# Fitting Antibody Loops to a Helical Site on a DUF1104 Protein

How does an antibody grip a surface where nonpolar side chains lie among long, positively charged ones? Burying the former is favourable, but taking water away from a charge is costly unless a polar partner replaces it. A helical site on a DUF1104 domain-containing protein from Campylobacterales poses this problem.

The target, possibly a single domain of that protein: MKIIIAFLLACTISFAKTDYSEMSTQELIAIMGYVKKSEENKFNNELRSRIPTMNEKEKKEYLKNKKKQNK

The starting antibody Fv: VH: QVQLVQSGAEVKKPGASVKVSCKASGYTFTDNYIHWVRQAPGQGLEWMGYIDPDSGDTSYHQNFKDRVTMTRDTSISTAYMELSRLRSDDTAVYYCARSYSRDVAKFLFDIWGQGTTVTVSS VL: DIVMSQSPSSLSASVGDRVTITCKSSQSLYNSEYDLDMLAWYQQKPGKSPKLLIYWADILHSGVPDRFSGSGSGTDFTLTISSLQPEDFATYYCQQTNSGATFGQGTKLEIK

Numbering runs sequentially along each chain, rather than by an antibody convention. All structures and outcomes here are computed predictions, plausible but unmeasured. Each variant is built from and compared with the parent sequence, meaning the best design so far.

## Light-chain Asp37Glu

When light-chain Asp37Glu is introduced into the starting sequence, predicted binding improves. Neither acid makes a lasting target contact from this CDR-L1 position, so the contacts do not explain the gain. The swap is kept.

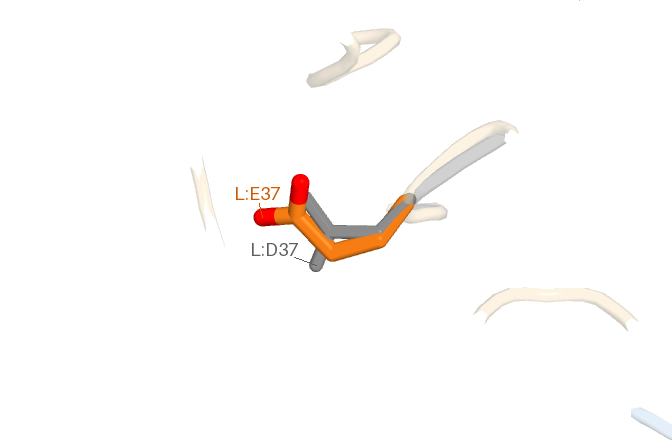
Light-chain Asp37Glu, old side chain in gray and new in orange, with no target residue (blue in these close-ups) near enough to draw. Dashes in these pictures mark polar contacts in a single prediction; the text follows the consensus of the predictions, so the two can differ.

## Heavy-chain Ser101Arg

The heavy-chain Ser101Arg variant, set against the parent sequence, is predicted to be a far weaker binder. This CDR-H3 serine rests against target Pro52, and with arginine the antibody cannot be placed reliably on the target. Space is probably short here, and the site's positive charge may also repel arginine. Serine stays.

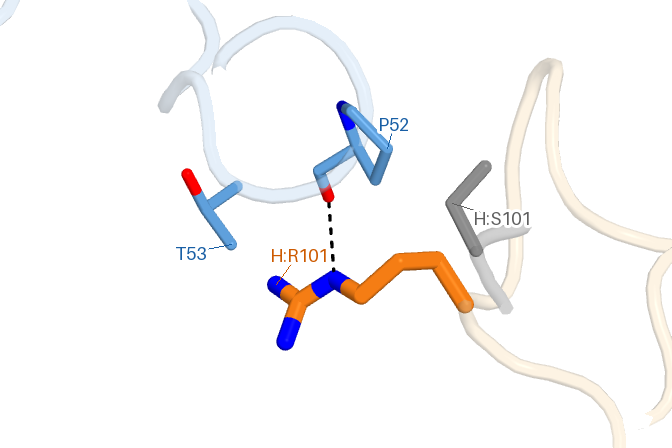
Heavy-chain Ser101Arg with target Pro52 and Thr53.

## Heavy-chain Ser101Gly and Arg102Lys

Together, heavy-chain Ser101Gly and Arg102Lys push predicted binding upward. Glycine only grazes target Pro52, where serine sat against it, and neither residue at 102 holds a steady contact. Glycine may relieve crowding or let the loop bend more easily, but the two effects cannot be separated. Both swaps carry forward.

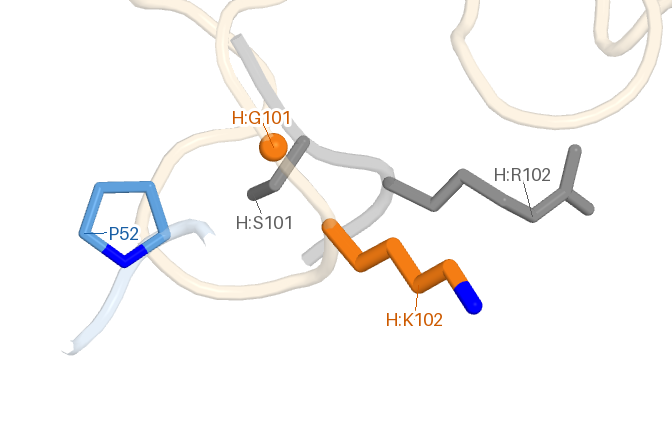
Heavy-chain Ser101Gly and Arg102Lys with target Pro52.

## Heavy-chain Tyr100Leu and Lys102Val

Here the binder carries heavy-chain Tyr100Leu and Lys102Val, and it falls far short of the parent sequence in modelled binding. Leucine lies against target Pro52 as tyrosine does, while valine adds a faint touch on target Lys59. These small contact changes do not account for so large a loss. Neither swap is kept.

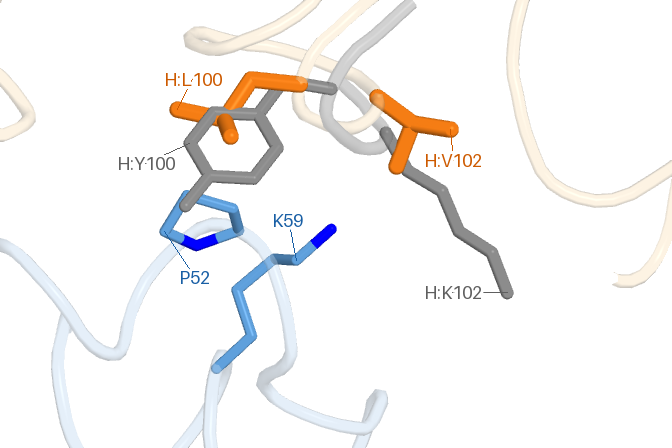
Heavy-chain Tyr100Leu and Lys102Val with target Pro52 and Lys59.

## Heavy-chain Gly101Trp and Val104Tyr

Carrying heavy-chain Gly101Trp and Val104Tyr, the antibody is expected to bind much more weakly than the parent sequence. Glycine and valine just brush target Pro52 and Ile51, respectively, and with two aromatics in their place no dependable binding arrangement emerges. The rings probably need more room than the loop has, though either could be responsible. Both are dropped.

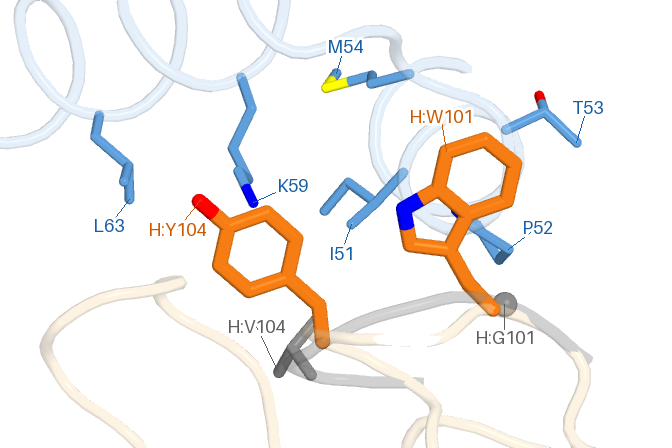
Heavy-chain Gly101Trp and Val104Tyr, laid onto the earlier design's pose, with target residues including Ile51, Pro52 and Lys59.

## Light-chain Tyr34Trp and Asn98Tyr

For the variant with light-chain Tyr34Trp and Asn98Tyr, computed binding is stronger than that of the parent sequence. In CDR-L1, Tyr34 nestles among target Ile51, Tyr62 and Leu63, with a backbone hydrogen bond to Tyr62. Tryptophan preserves all of this and also reaches target Lys59, whose long hydrocarbon stem suits a broad ring.

Position 98, in CDR-L3, has no stable contact before or after. Tryptophan is therefore the likelier contributor, although no variant isolates it. Both swaps are retained.

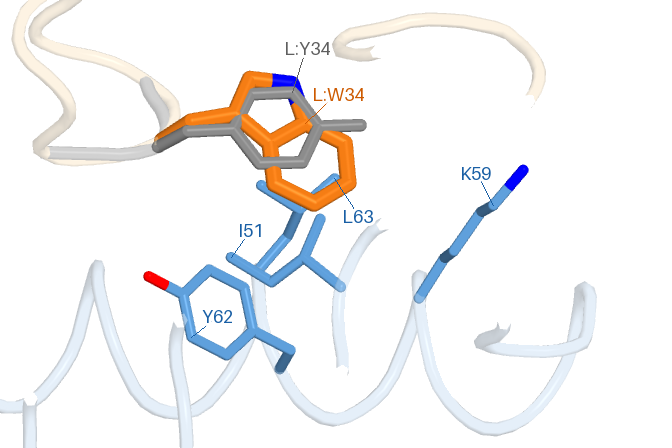
Light-chain Tyr34Trp with target Ile51, Lys59, Tyr62 and Leu63.

## Heavy-chain Asp103Leu

When heavy-chain Asp103Leu enters the parent sequence, predicted binding weakens sharply. This CDR-H3 aspartate forms a salt bridge with target Lys59, despite lying near the like-charged target Glu56. Leucine removes both the attraction and the repulsion and simply leans on the lysine. A nonpolar side chain seems poorly suited to these charged surroundings, and aspartate stays.

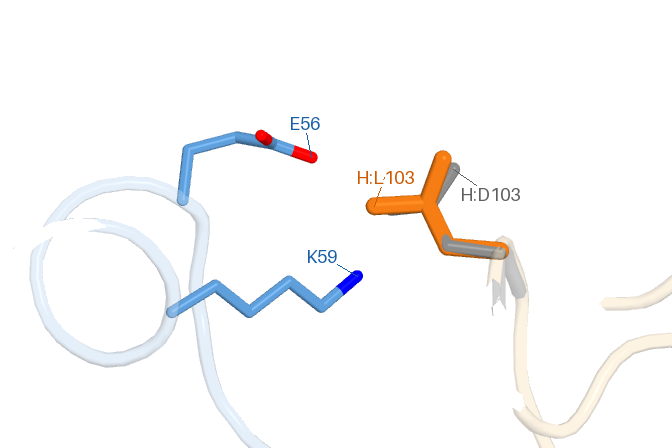
Heavy-chain Asp103Leu with target Glu56 and Lys59.

## Heavy-chain Asn32Ser and Val104Pro

Set against the parent sequence, the variant with heavy-chain Asn32Ser and Val104Pro is a stronger predicted binder. Proline settles onto target Ile51, which valine only skims, while position 32 in CDR-H1 has no persistent contact either way.

Other contacts shift too. Heavy-chain Asp103 trades its salt bridge for a backbone hydrogen bond to target Lys59 and escapes the charge of target Glu56, and light-chain Tyr55 meets target Pro52. Proline restricts the backbone and may favour a better-fitting loop, but the gain belongs to the pair. Both carry forward.

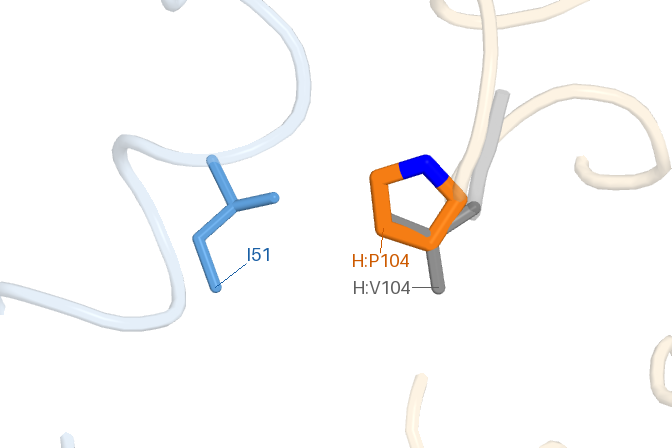
Heavy-chain Val104Pro with target Ile51.

## Heavy-chain Gly101Ile and Pro104Leu

Heavy-chain Gly101Ile and Pro104Leu push predicted binding steeply downward. In the parent sequence, glycine lightly meets target Pro52 and proline sits on target Ile51, whereas the variant's placement is uncertain. Added bulk or altered backbone preferences at either position could disrupt the loop. The pair is discarded.

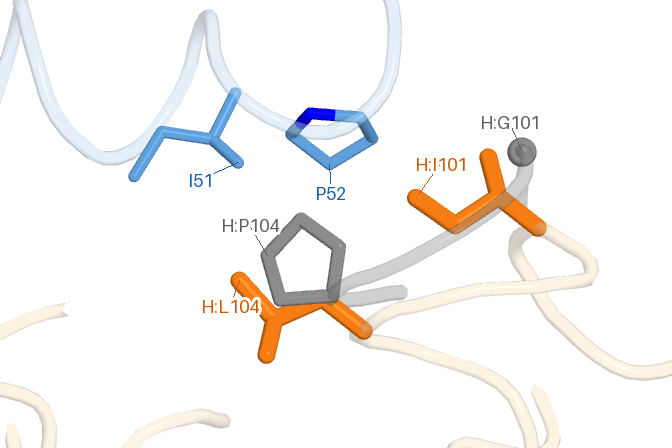
Heavy-chain Gly101Ile and Pro104Leu with target Ile51 and Pro52.

## Light-chain Thr97Val

Here the binder carries light-chain Thr97Val, and it outperforms the parent sequence in modelled binding. Neither residue engages the target steadily from this CDR-L3 position. However, light-chain Tyr55 gains contact with target Ser49, and light-chain Trp56 gains backbone-mediated hydrogen bonding with target Arg48. Replacing a hydroxyl with a methyl may adjust the antibody's internal packing and so position those aromatics better. Valine is kept.

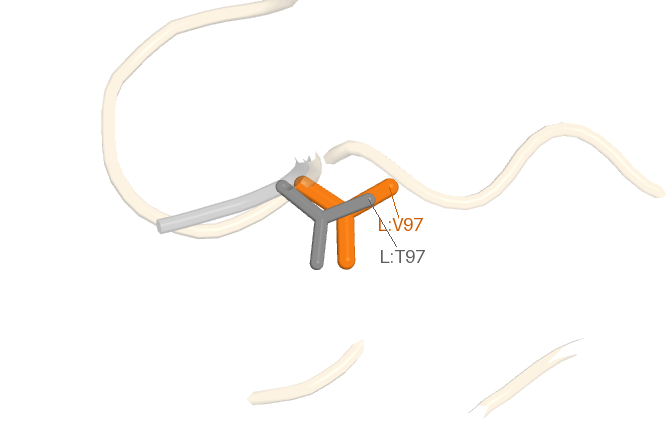
Light-chain Thr97Val, with no target residue close enough to draw.

## Heavy-chain Tyr100Phe

Carrying heavy-chain Tyr100Phe, the antibody is expected to bind about as well as the parent sequence. Both rings lie against target Pro52, which suggests that the hydroxyl contributes little. With nothing gained, tyrosine stays.

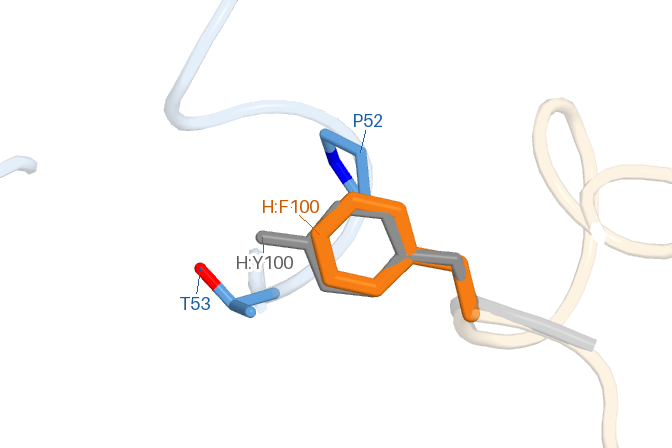
Heavy-chain Tyr100Phe with target Pro52 and Thr53.

## Heavy-chain Tyr100Leu

For heavy-chain Tyr100Leu alone, computed binding is on par with that of the parent sequence. Leucine maintains the contact with target Pro52, although light-chain Tyr55 loses its hold on target Ser49 and light-chain Trp56 leaves Pro52. A ring thus appears dispensable. This casts suspicion on Lys102Val in the earlier pairing, but the parent sequence has changed since then. Tyrosine is retained.

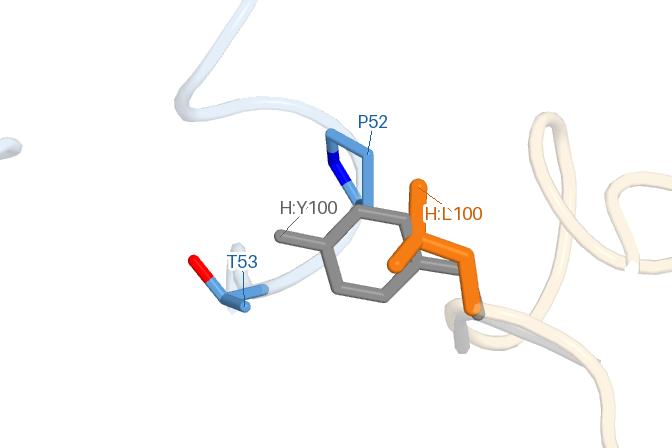
Heavy-chain Tyr100Leu with target Pro52 and Thr53.

## Heavy-chain Lys102Asp

When heavy-chain Lys102Asp is introduced, predicted binding is essentially unchanged. Lysine now makes glancing contact with target Lys59, while aspartate sits near target Glu56. Each thus has a like-charged neighbour, which may be why neither has the advantage. Lysine stays.

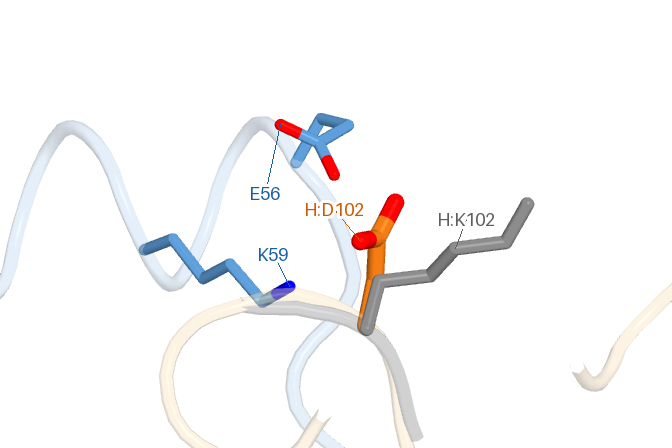
Heavy-chain Lys102Asp with target Glu56 and Lys59.

## Heavy-chain Asp103Gln

The heavy-chain Asp103Gln variant is predicted to be equivalent to the parent sequence as a binder. Both residues make the backbone hydrogen bond to target Lys59. With the salt bridge already gone, a neutral polar side chain apparently suffices, whereas leucine was tried while that bridge still existed. The swap is not adopted.

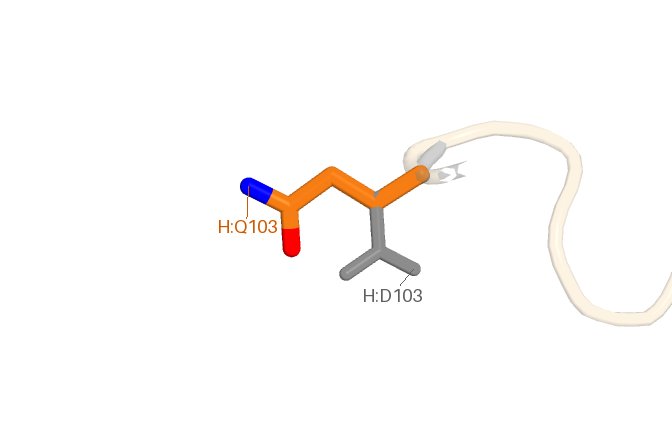
Heavy-chain Asp103Gln, with no target residue close enough to draw.

## Heavy-chain Lys106Glu

Heavy-chain Lys106Glu moves predicted binding in neither direction to any real extent. Neither residue has a settled target contact at this CDR-H3 position, consistent with its tolerance of a charge reversal. The parent sequence stands.

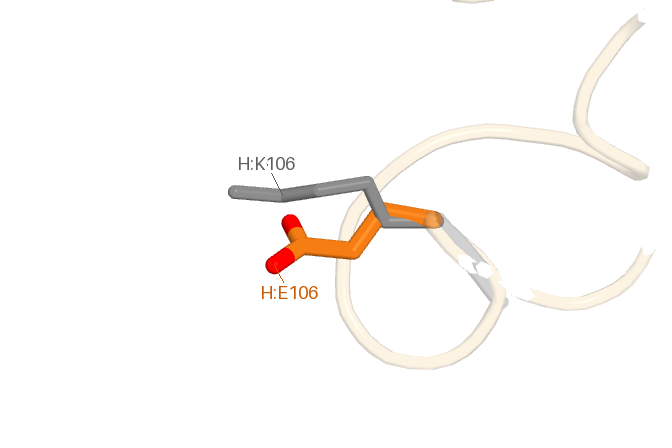
Heavy-chain Lys106Glu, with no target residue near enough to show.

## Heavy-chain Ala105Trp

With heavy-chain Ala105Trp, the antibody greatly underperforms the parent sequence in modelled binding. Alanine fits against target Pro52. Tryptophan reaches both Pro52 and target Ile51, but heavy-chain Pro104 loses its own contact with Ile51. The large ring seems to displace a well-seated neighbour, a reminder to judge the whole loop along with the swapped residue. Alanine stays.

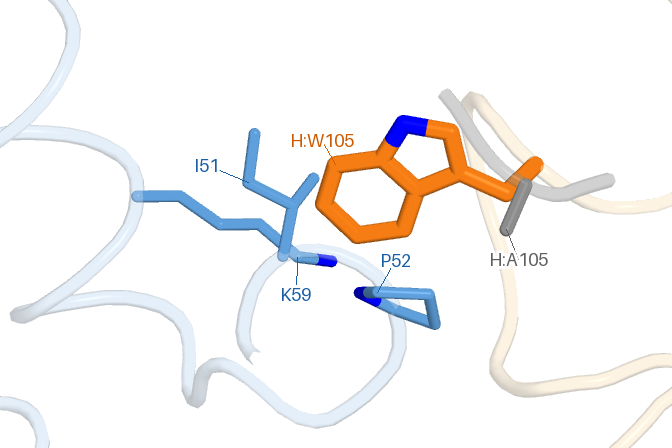
Heavy-chain Ala105Trp with target Ile51, Pro52 and Lys59.

## Heavy-chain Lys102Arg and light-chain Glu33Arg

Carrying heavy-chain Lys102Arg and light-chain Glu33Arg, the antibody is expected to bind much like the parent sequence. Heavy-chain position 102 still only grazes target Lys59. In CDR-L1, arginine rests on target Leu63 as glutamate does, presumably through the hydrocarbon stem that both possess. Neither swap is taken up.

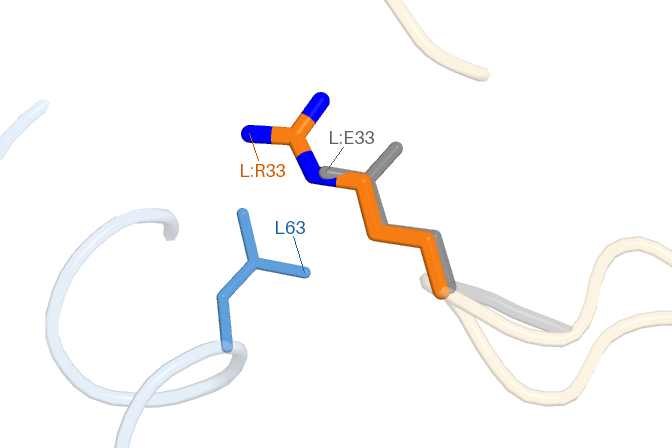
Light-chain Glu33Arg with target Leu63.

## The resulting design

The best design combines heavy-chain Asn32Ser, Ser101Gly, Arg102Lys and Val104Pro with light-chain Tyr34Trp, Asp37Glu, Thr97Val and Asn98Tyr. It is predicted to bind far better than the start, and its interface is modelled with confidence.

Its sequence: VH: QVQLVQSGAEVKKPGASVKVSCKASGYTFTDSYIHWVRQAPGQGLEWMGYIDPDSGDTSYHQNFKDRVTMTRDTSISTAYMELSRLRSDDTAVYYCARSYGKDPAKFLFDIWGQGTTVTVSS VL: DIVMSQSPSSLSASVGDRVTITCKSSQSLYNSEWDLEMLAWYQQKPGKSPKLLIYWADILHSGVPDRFSGSGSGTDFTLTISSLQPEDFATYYCQQVYSGATFGQGTKLEIK

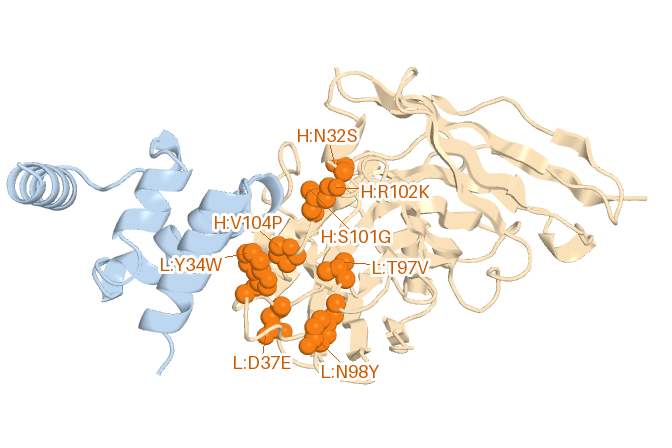
The whole final complex, target in pale blue and binder in pale orange, with side chains that differ from the start as orange spheres.

## What this target wants from a binder

The predictions favor close nonpolar cover for target Ile51 and Pro52 from a compact CDR-H3. On the heavy chain, that means glycine at 101, proline at 104 and alanine at 105, with tyrosine, phenylalanine or leucine at 100. Heavy-chain position 103 suits a polar residue beside target Lys59, while 102 and 106 accept either charge.

On the light chain, the favored design spreads Trp34 across target Ile51, Lys59, Tyr62 and Leu63. Light-chain Leu36, Tyr55, Trp56 and Ile59 cover the target between Asn45 and Pro52, apparently with indirect help from light-chain Val97. Light-chain Asp35 and Asp58 form salt bridges with target Lys66 and Arg48, respectively, though no variant tests them.

The predictions argue against bulk at heavy-chain 101 and 105, and against leucine at 103. Large residues at heavy-chain 104 and valine at 102 are also suspect, but only on the evidence of paired swaps.